Substitutions in a minibinder directed at the chaperone modulator CbpM

The target was the chaperone modulator CbpM from Luteolibacter, possibly represented by a single domain.

Target sequence: MNSDSEPADGELLDLEAASRLCGLPSEMIVEFTRTKVISVVRGGEPESLAFDSVCLHRLRKIEALHHDLSMTPKSIHFVMDLLDRLESAERELRMMRERLR

Starting binder sequence: SAEELERLMEVLRAIIAEGVEQGLSPRVLRWLLERQLRRMRRSFPGRAERIEAFGEAVRAAIAELD

Predicted complex (target, then binder):
Amino acid sequence: MNSDSEPADGELLDLEAASRLCGLPSEMIVEFTRTKVISVVRGGEPESLAFDSVCLHRLRKIEALHHDLSMTPKSIHFVMDLLDRLESAERELRMMRERLR
Amino acid sequence: SAEELERLMEVLRAIIAEGVEQGLSPRVLRWLLERQLRRMRRSFPGRAERIEAFGEAVRAAIAELD
Repeated sequence: MNSDSEPADGELLDLEAASRLCGLPSEMIVEFTRTKVISVVRGGEPESLAFDSVCLHRLRKIEALHHDLSMTPKSIHFVMDLLDRLESAERELRMMRERLR
Repeated sequence: SAEELERLMEVLRAIIAEGVEQGLSPRVLRWLLERQLRRMRRSFPGRAERIEAFGEAVRAAIAELD
């Protein structure tokens, strides 16, 4: 199994691979799964965690906040919530436009 | 549409205000603002002047936090 290659869509990564690919400490990723910032495909003990492409996209946003802005996990959690709320508002407005056509 | 953009700006303005209330640093607030401005420019390409005016107003408000 090629451990350092970026996975195909639908392929699952374990914690170590996700940590390497996204550039985040494993313990930080575990904290995000525990606090539900990341909704993993398979939960439980750290060695059992499984990450899909949606998880990886979220982890890349987290990495940007952590690396570029030196944010703590708590602050990152809050900002990720704000981003989710903005995205939801954008989707709702698009859906309203489509229905009114 | 112009109405959709204005509503999104209202949501963003409120979220920035919440971030200020919760103690997010100006660096974090600017990151969030600039990210969302890029998305708005893509979604509303004919509204660039309005988007830039909005962005400048919020940037100025964030700058006063320093």

All structures and outcomes were computed rather than measured, each effect coming from a comparison of predicted interfaces.

Step 1. The first substitutions were Q36L/R39Y, and predicted affinity for the target worsened. On helix 2 of the starting binder, Gln36 had rested against target Leu86, and Arg39 had formed a salt bridge with target Glu90. The variant could not be placed reliably, so its contacts were unknown. Tyrosine carries no positive charge, which made loss of the bridge a plausible cost.

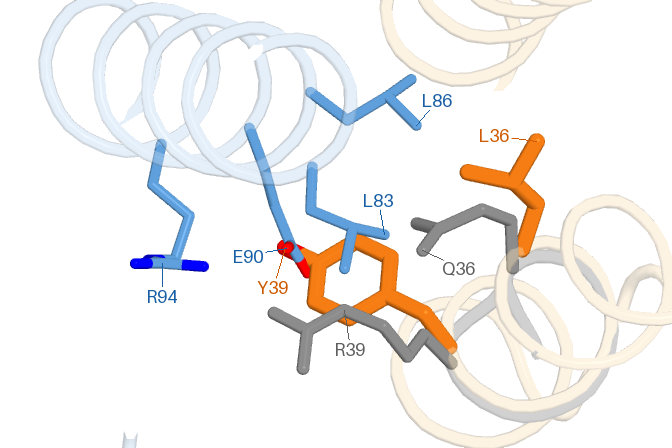
Q36L/R39Y laid onto the earlier pose near target Leu83, Leu86, Glu90 and Arg94, with old side chains gray, new ones orange and target residues blue. Each close-up shows one of several predicted models, with close polar atoms joined by dashes; the text goes by what most predictions agree on, which may be fewer bonds.

Step 2. The net result of E18V/Q36F was poorer predicted binding. Glu18, on binder helix 1, had paired with target Arg85, while binder Gln36 had touched target Leu86. No dependable complex emerged. Valine could not have kept the charge pair, and phenylalanine may have been too bulky, but the two effects were not separable.

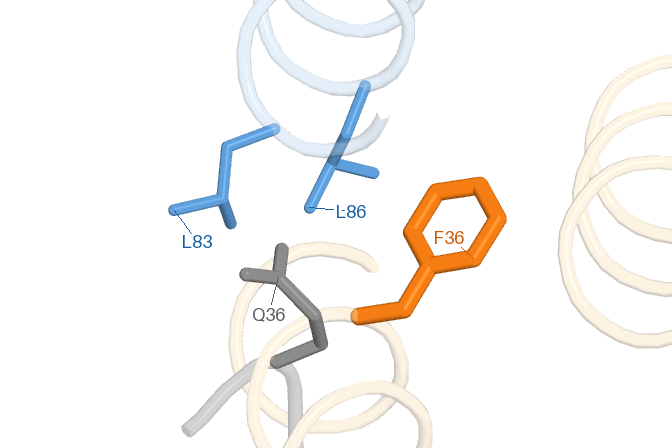
Q36F beside target Leu83 and Leu86.

Step 3. The binder was altered by E18L/R35A, and its modelled grip loosened. Alanine removed the binder's Arg35, which had lain against target Leu83 but close to the like charge of target Lys61. Any relief was perhaps outweighed by losing that packing and the bridge from binder Glu18 to target Arg85, although the variant's placement was uncertain. The starting design remained the parent sequence.

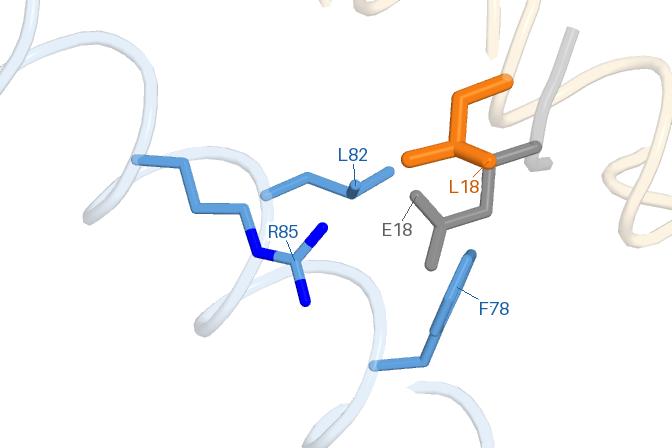
E18L near target Phe78, Leu82 and Arg85.

Step 4. V11L/R35D seemed to enhance predicted affinity. On binder helix 1, Val11 had touched target Ala89, whereas the longer Leu11 reached target Leu86. On helix 2, Asp35 formed a salt bridge with target Lys61, turning a likely repulsion into an attraction, and binder Gln36 gained contact with target Leu83. Either the hydrophobic fit or the charge reversal could have helped, and both substitutions entered the parent sequence.

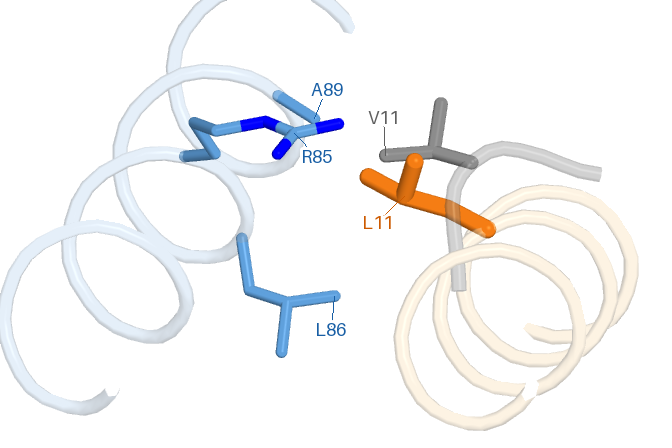
V11L among target Arg85, Leu86 and Ala89.

Step 5. The binder bearing R7W/W31L fell far below the parent sequence in predicted binding. Binder Arg7 had lain along target Leu93, and Trp31, on binder helix 2, had covered target Leu65, Leu69 and Leu83. The new side chains could not be located with confidence. Leucine probably could not span the patch covered by the broad indole ring, though the tryptophan at position 7 may also have contributed.

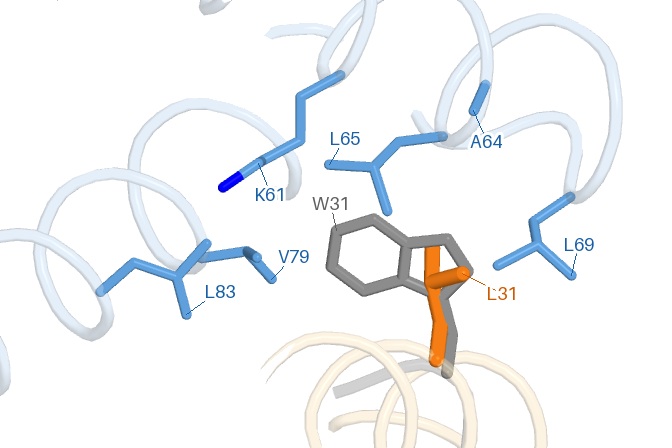
W31L with target Lys61, Ala64, Leu65, Leu69, Val79 and Leu83.

Step 6. As for E18M/R39F, the binder was predicted to bind far worse. Binder Arg39 had contacted target Leu86 and Glu90, hydrogen bonding to the backbone of the former and pairing with the charge of the latter. Binder Glu18 had bridged to target Arg85. The variant had no trustworthy binding mode, suggesting that hydrophobic side chains compensated poorly for these polar interactions.

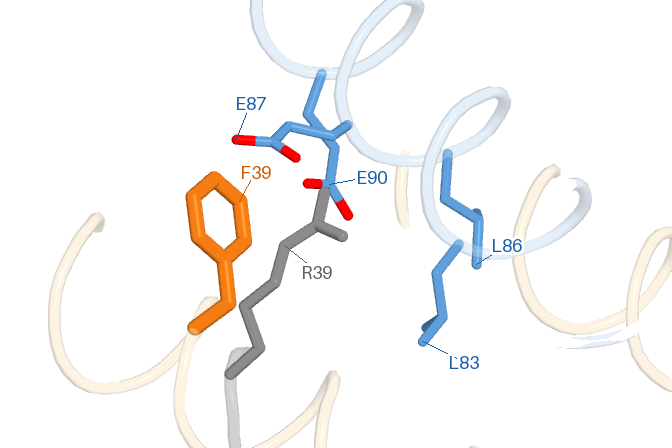
R39F near target Leu83, Leu86, Glu87 and Glu90.

Step 7. With L24I/Q36E, computed affinity worsened sharply. Leu24, in the loop between binder helices 1 and 2, had nestled against target Phe78 and Val79, and binder Gln36 against target Leu83 and Leu86. The prediction left the new arrangement unresolved. Isoleucine branches closer to the backbone and may have fitted badly, while glutamate would have brought a charge beside two target leucines.

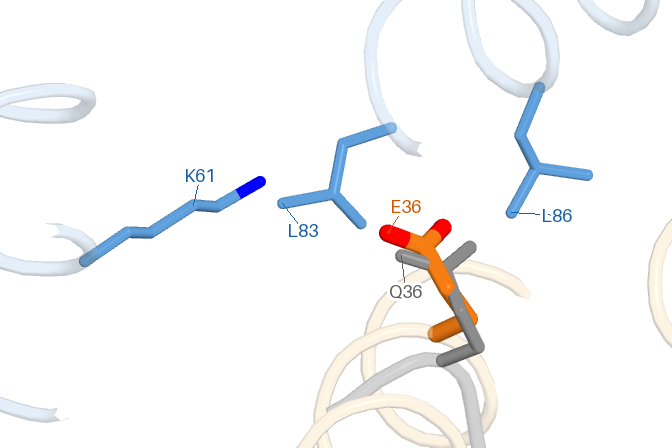
Q36E with target Lys61, Leu83 and Leu86.

Step 8. The outcome of I15F/R39E was much poorer predicted binding. Ile15, on binder helix 1, had fitted among target Leu82, Arg85 and Leu86, where an aromatic ring may have lacked room. Glutamate at binder position 39 would have faced target Glu90 with a like charge in place of a salt bridge. Both explanations were inferred from the parent, since the variant's geometry was unreliable.

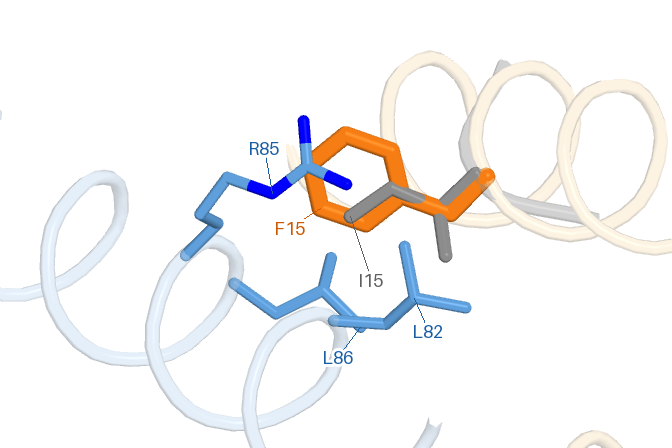
I15F among target Leu82, Arg85 and Leu86.

Step 9. L11Q/L24E was introduced, and the binder's modelled hold loosened greatly. Binder Leu11 had contacted target Leu86, and binder Leu24 had met target Phe78 and Val79. No credible placement was found for the variant. Burying polar or charged groups at these hydrophobic sites would presumably have meant shedding water with little in return.

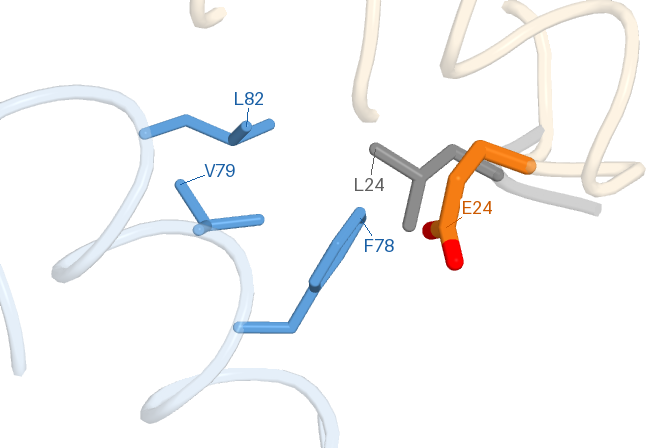
L24E laid onto the earlier pose, with target Phe78, Val79 and Leu82.

Step 10. L24I/V28I appeared to diminish predicted affinity severely. Val28, early in binder helix 2, had sat against target Leu69 and Met71, near the contact of binder Leu24 with target Phe78 and Val79. Both substitutions preserved hydrophobicity, yet the complex became uncertain, suggesting that shape mattered here. L24I also featured in step 7, but was never tested alone.

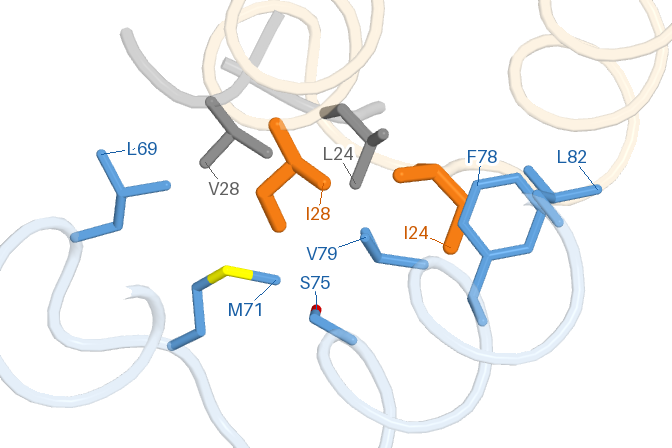
L24I/V28I near target Leu69, Met71, Ser75, Phe78, Val79 and Leu82.

Step 11. The binder bearing R7E/S43D far outperformed the parent sequence in predicted binding. On helix 1, Glu7 kept arginine's contact with target Leu93 and added a salt bridge to target Arg97. On helix 2, Ser43 had hydrogen bonded to target Glu90, whereas Asp43 had no lasting partner. Binder Leu11 gained contact with target Ala89, and binder Glu18 with target Leu82, although binder Leu8 left target Leu93 and binder Arg39 approached the like charge of target Arg94. The new bridge was the likeliest benefit, but was not isolated. Both substitutions were carried forward.

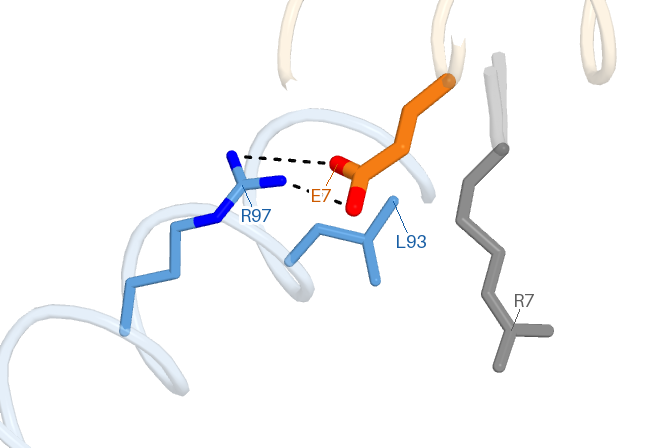
R7E beside target Leu93 and Arg97.

Step 12. As for R27L/V28Y, modelled binding ended up far weaker. Binder Arg27 had hydrogen bonded to the backbone of target Asp68 and leaned on target Leu69, while binder Val28 had touched target Met71. The binder adopted a different pose, in which neither new residue consistently engaged the target. Tyrosine may have been too large for the space that valine occupied.

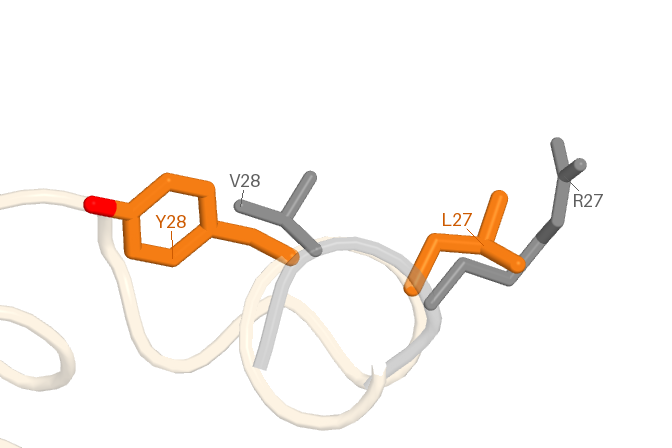
R27L/V28Y, with the parent binder laid onto the variant's pose.

Step 13. Under L12I/R39L, predicted affinity worsened markedly. On binder helix 1, Leu12 had only grazed target Leu86, and Ile12 made fuller contact with it. Binder Leu39, however, found no steady partner, losing arginine's bridge to target Glu90 along with its proximity to target Arg94. The bridge probably mattered more than the added packing or the relieved repulsion.

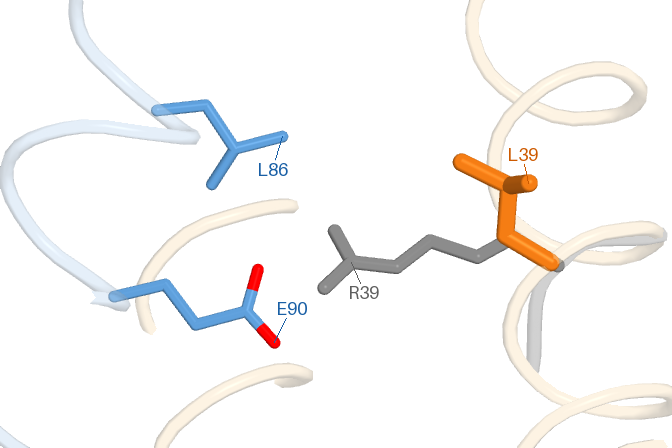
R39L near target Leu86 and Glu90.

Step 14. The overall effect of L11V/D35R was far poorer computed binding. Binder Leu11 had reached target Leu86, Ala89 and Glu90, whereas valine kept only Ala89. Binder Arg35 contacted target Leu83 and bridged to target Glu87, but replaced aspartate's attraction to target Lys61 with a like charge. This reversal of step 4 supported the value of that pair without separating its members.

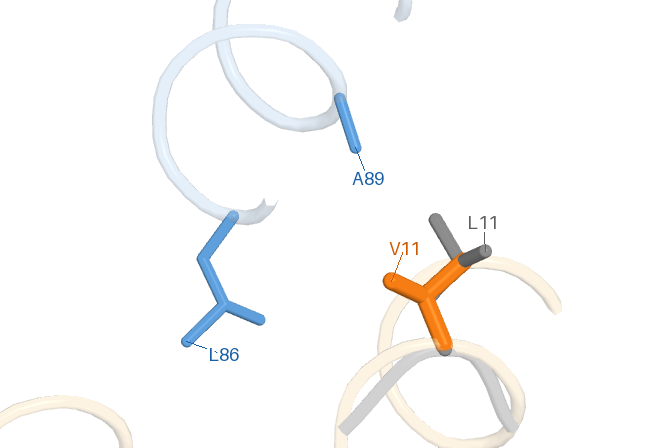
L11V with target Leu86 and Ala89, the parent binder laid onto the variant's pose.

Step 15. The binder was modified by E7W/G19F, and its predicted grip became much looser. Tryptophan could not reproduce the bridge to target Arg97 made by binder Glu7, which had also touched target Leu93. Gly19, on binder helix 1, had made no persistent target contact, but a ring there may have crowded its surroundings. The modelled complex was too uncertain to check either idea.

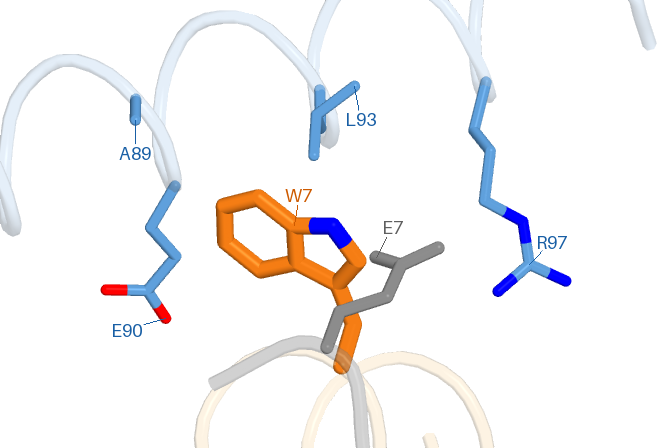
E7W with target Ala89, Glu90, Leu93 and Arg97.

Step 16. L8Q/R27N seemed to raise modelled affinity. On binder helix 1, Leu8 had by now lain against target Leu86, and Gln8 instead met target Glu90. Binder Asn27 lost arginine's hydrogen bond to the backbone of target Asp68 and only brushed target Leu69. Elsewhere, binder Glu4 gained a bridge to target Arg94, binder Asp35 settled against target Lys61, and binder Arg39 no longer lay close to target Arg94. The benefit may thus have been indirect. Both substitutions joined the parent sequence.

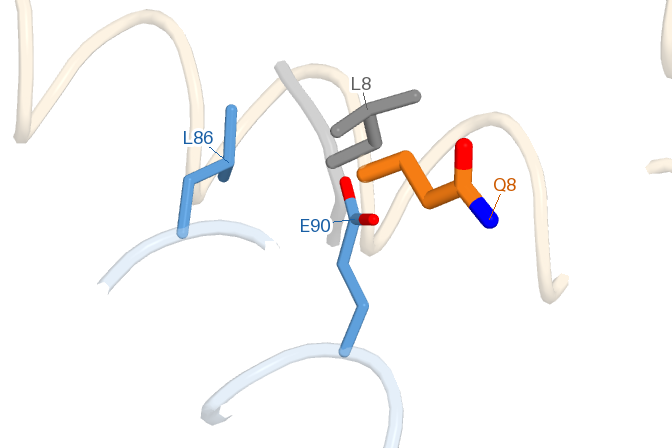
L8Q beside target Leu86 and Glu90.

Step 17. The binder bearing L24F/E52R greatly underperformed the parent sequence in the prediction. Binder Phe24 contacted target Phe78 and Val79, as leucine had, and position 52, on binder helix 3, had no stable target contact as either glutamate or arginine. The contacts did not explain the loss.

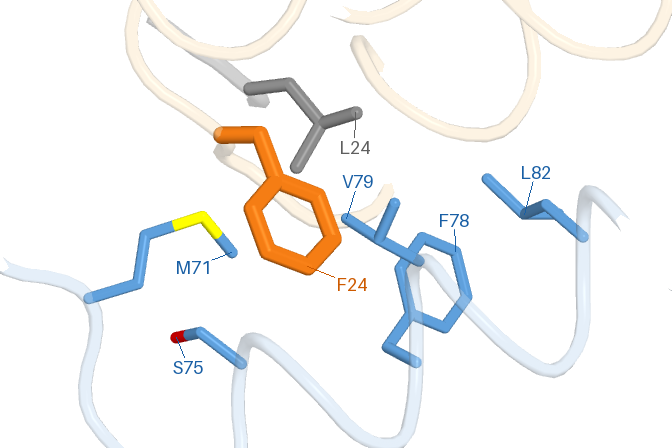
L24F among target Met71, Ser75, Phe78, Val79 and Leu82.

Step 18. As for L12F/G19L, the binder was expected to bind far less well. Binder Leu12 had scarcely reached target Leu86, and binder Gly19 had lacked a regular partner. The variant's position on the target remained undetermined. Added bulk may have disturbed the seating of helix 1, consistent with the other replacement of Gly19 in step 15.

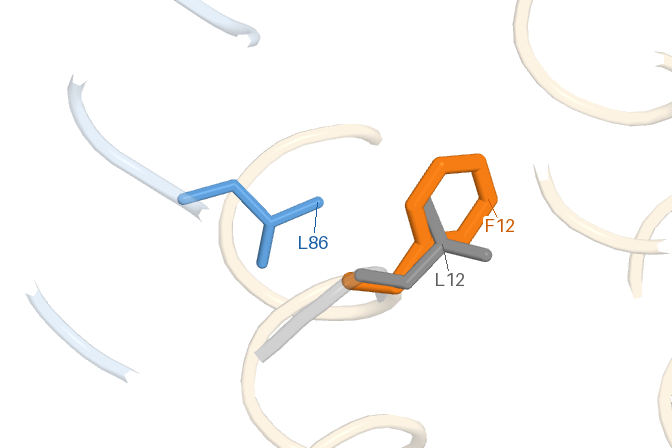
L12F laid onto the earlier pose, next to target Leu86.

The best design was that of step 16, carrying R7E/L8Q/V11L/R27N/R35D/S43D. Its interface was modelled with confidence, and its predicted binding was far better than that of the starting design.

Final binder sequence: SAEELEEQMELLRAIIAEGVEQGLSPNVLRWLLEDQLRRMRRDFPGRAERIEAFGEAVRAAIAELD

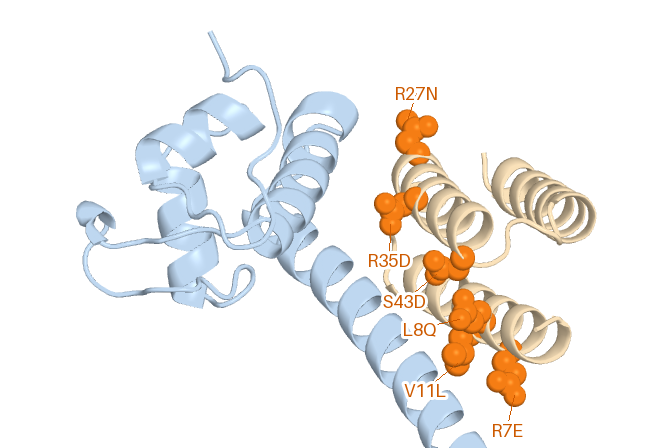
The final complex, with the target pale blue, the binder pale orange and side chains that differ from the start as orange spheres.

The predictions favored a closely fitted hydrophobic core. Binder Leu11 and Ile15 together covered target Leu82, Leu86, Ala89 and Leu93. Binder Leu24 met target Phe78 and Val79, with binder Gln22 also against Phe78, and the binder's small Val28 met target Leu69 and Met71. The broad ring of binder Trp31 spanned target Lys61, Ala64, Leu65, Leu69 and Leu83, the last also contacted by the binder's Leu32 and neutral Gln36.

Around this core, the predictions favored complementary charges: acidic binder residues at positions 4 and 7 for the target's Arg94 and Arg97 region, at 18 for target Arg85 and at 35 for target Lys61, with arginine at 39 for target Glu90. They disfavored variants that traded salt bridges for hydrophobic residues, faced target Lys61 with a positive charge, made binder positions 11 and 24 polar, reshaped 24, 31 or 36, or added bulk at 12, 15, 19 or 28. Because substitutions were always made in pairs, each preference at a single position remained an inference.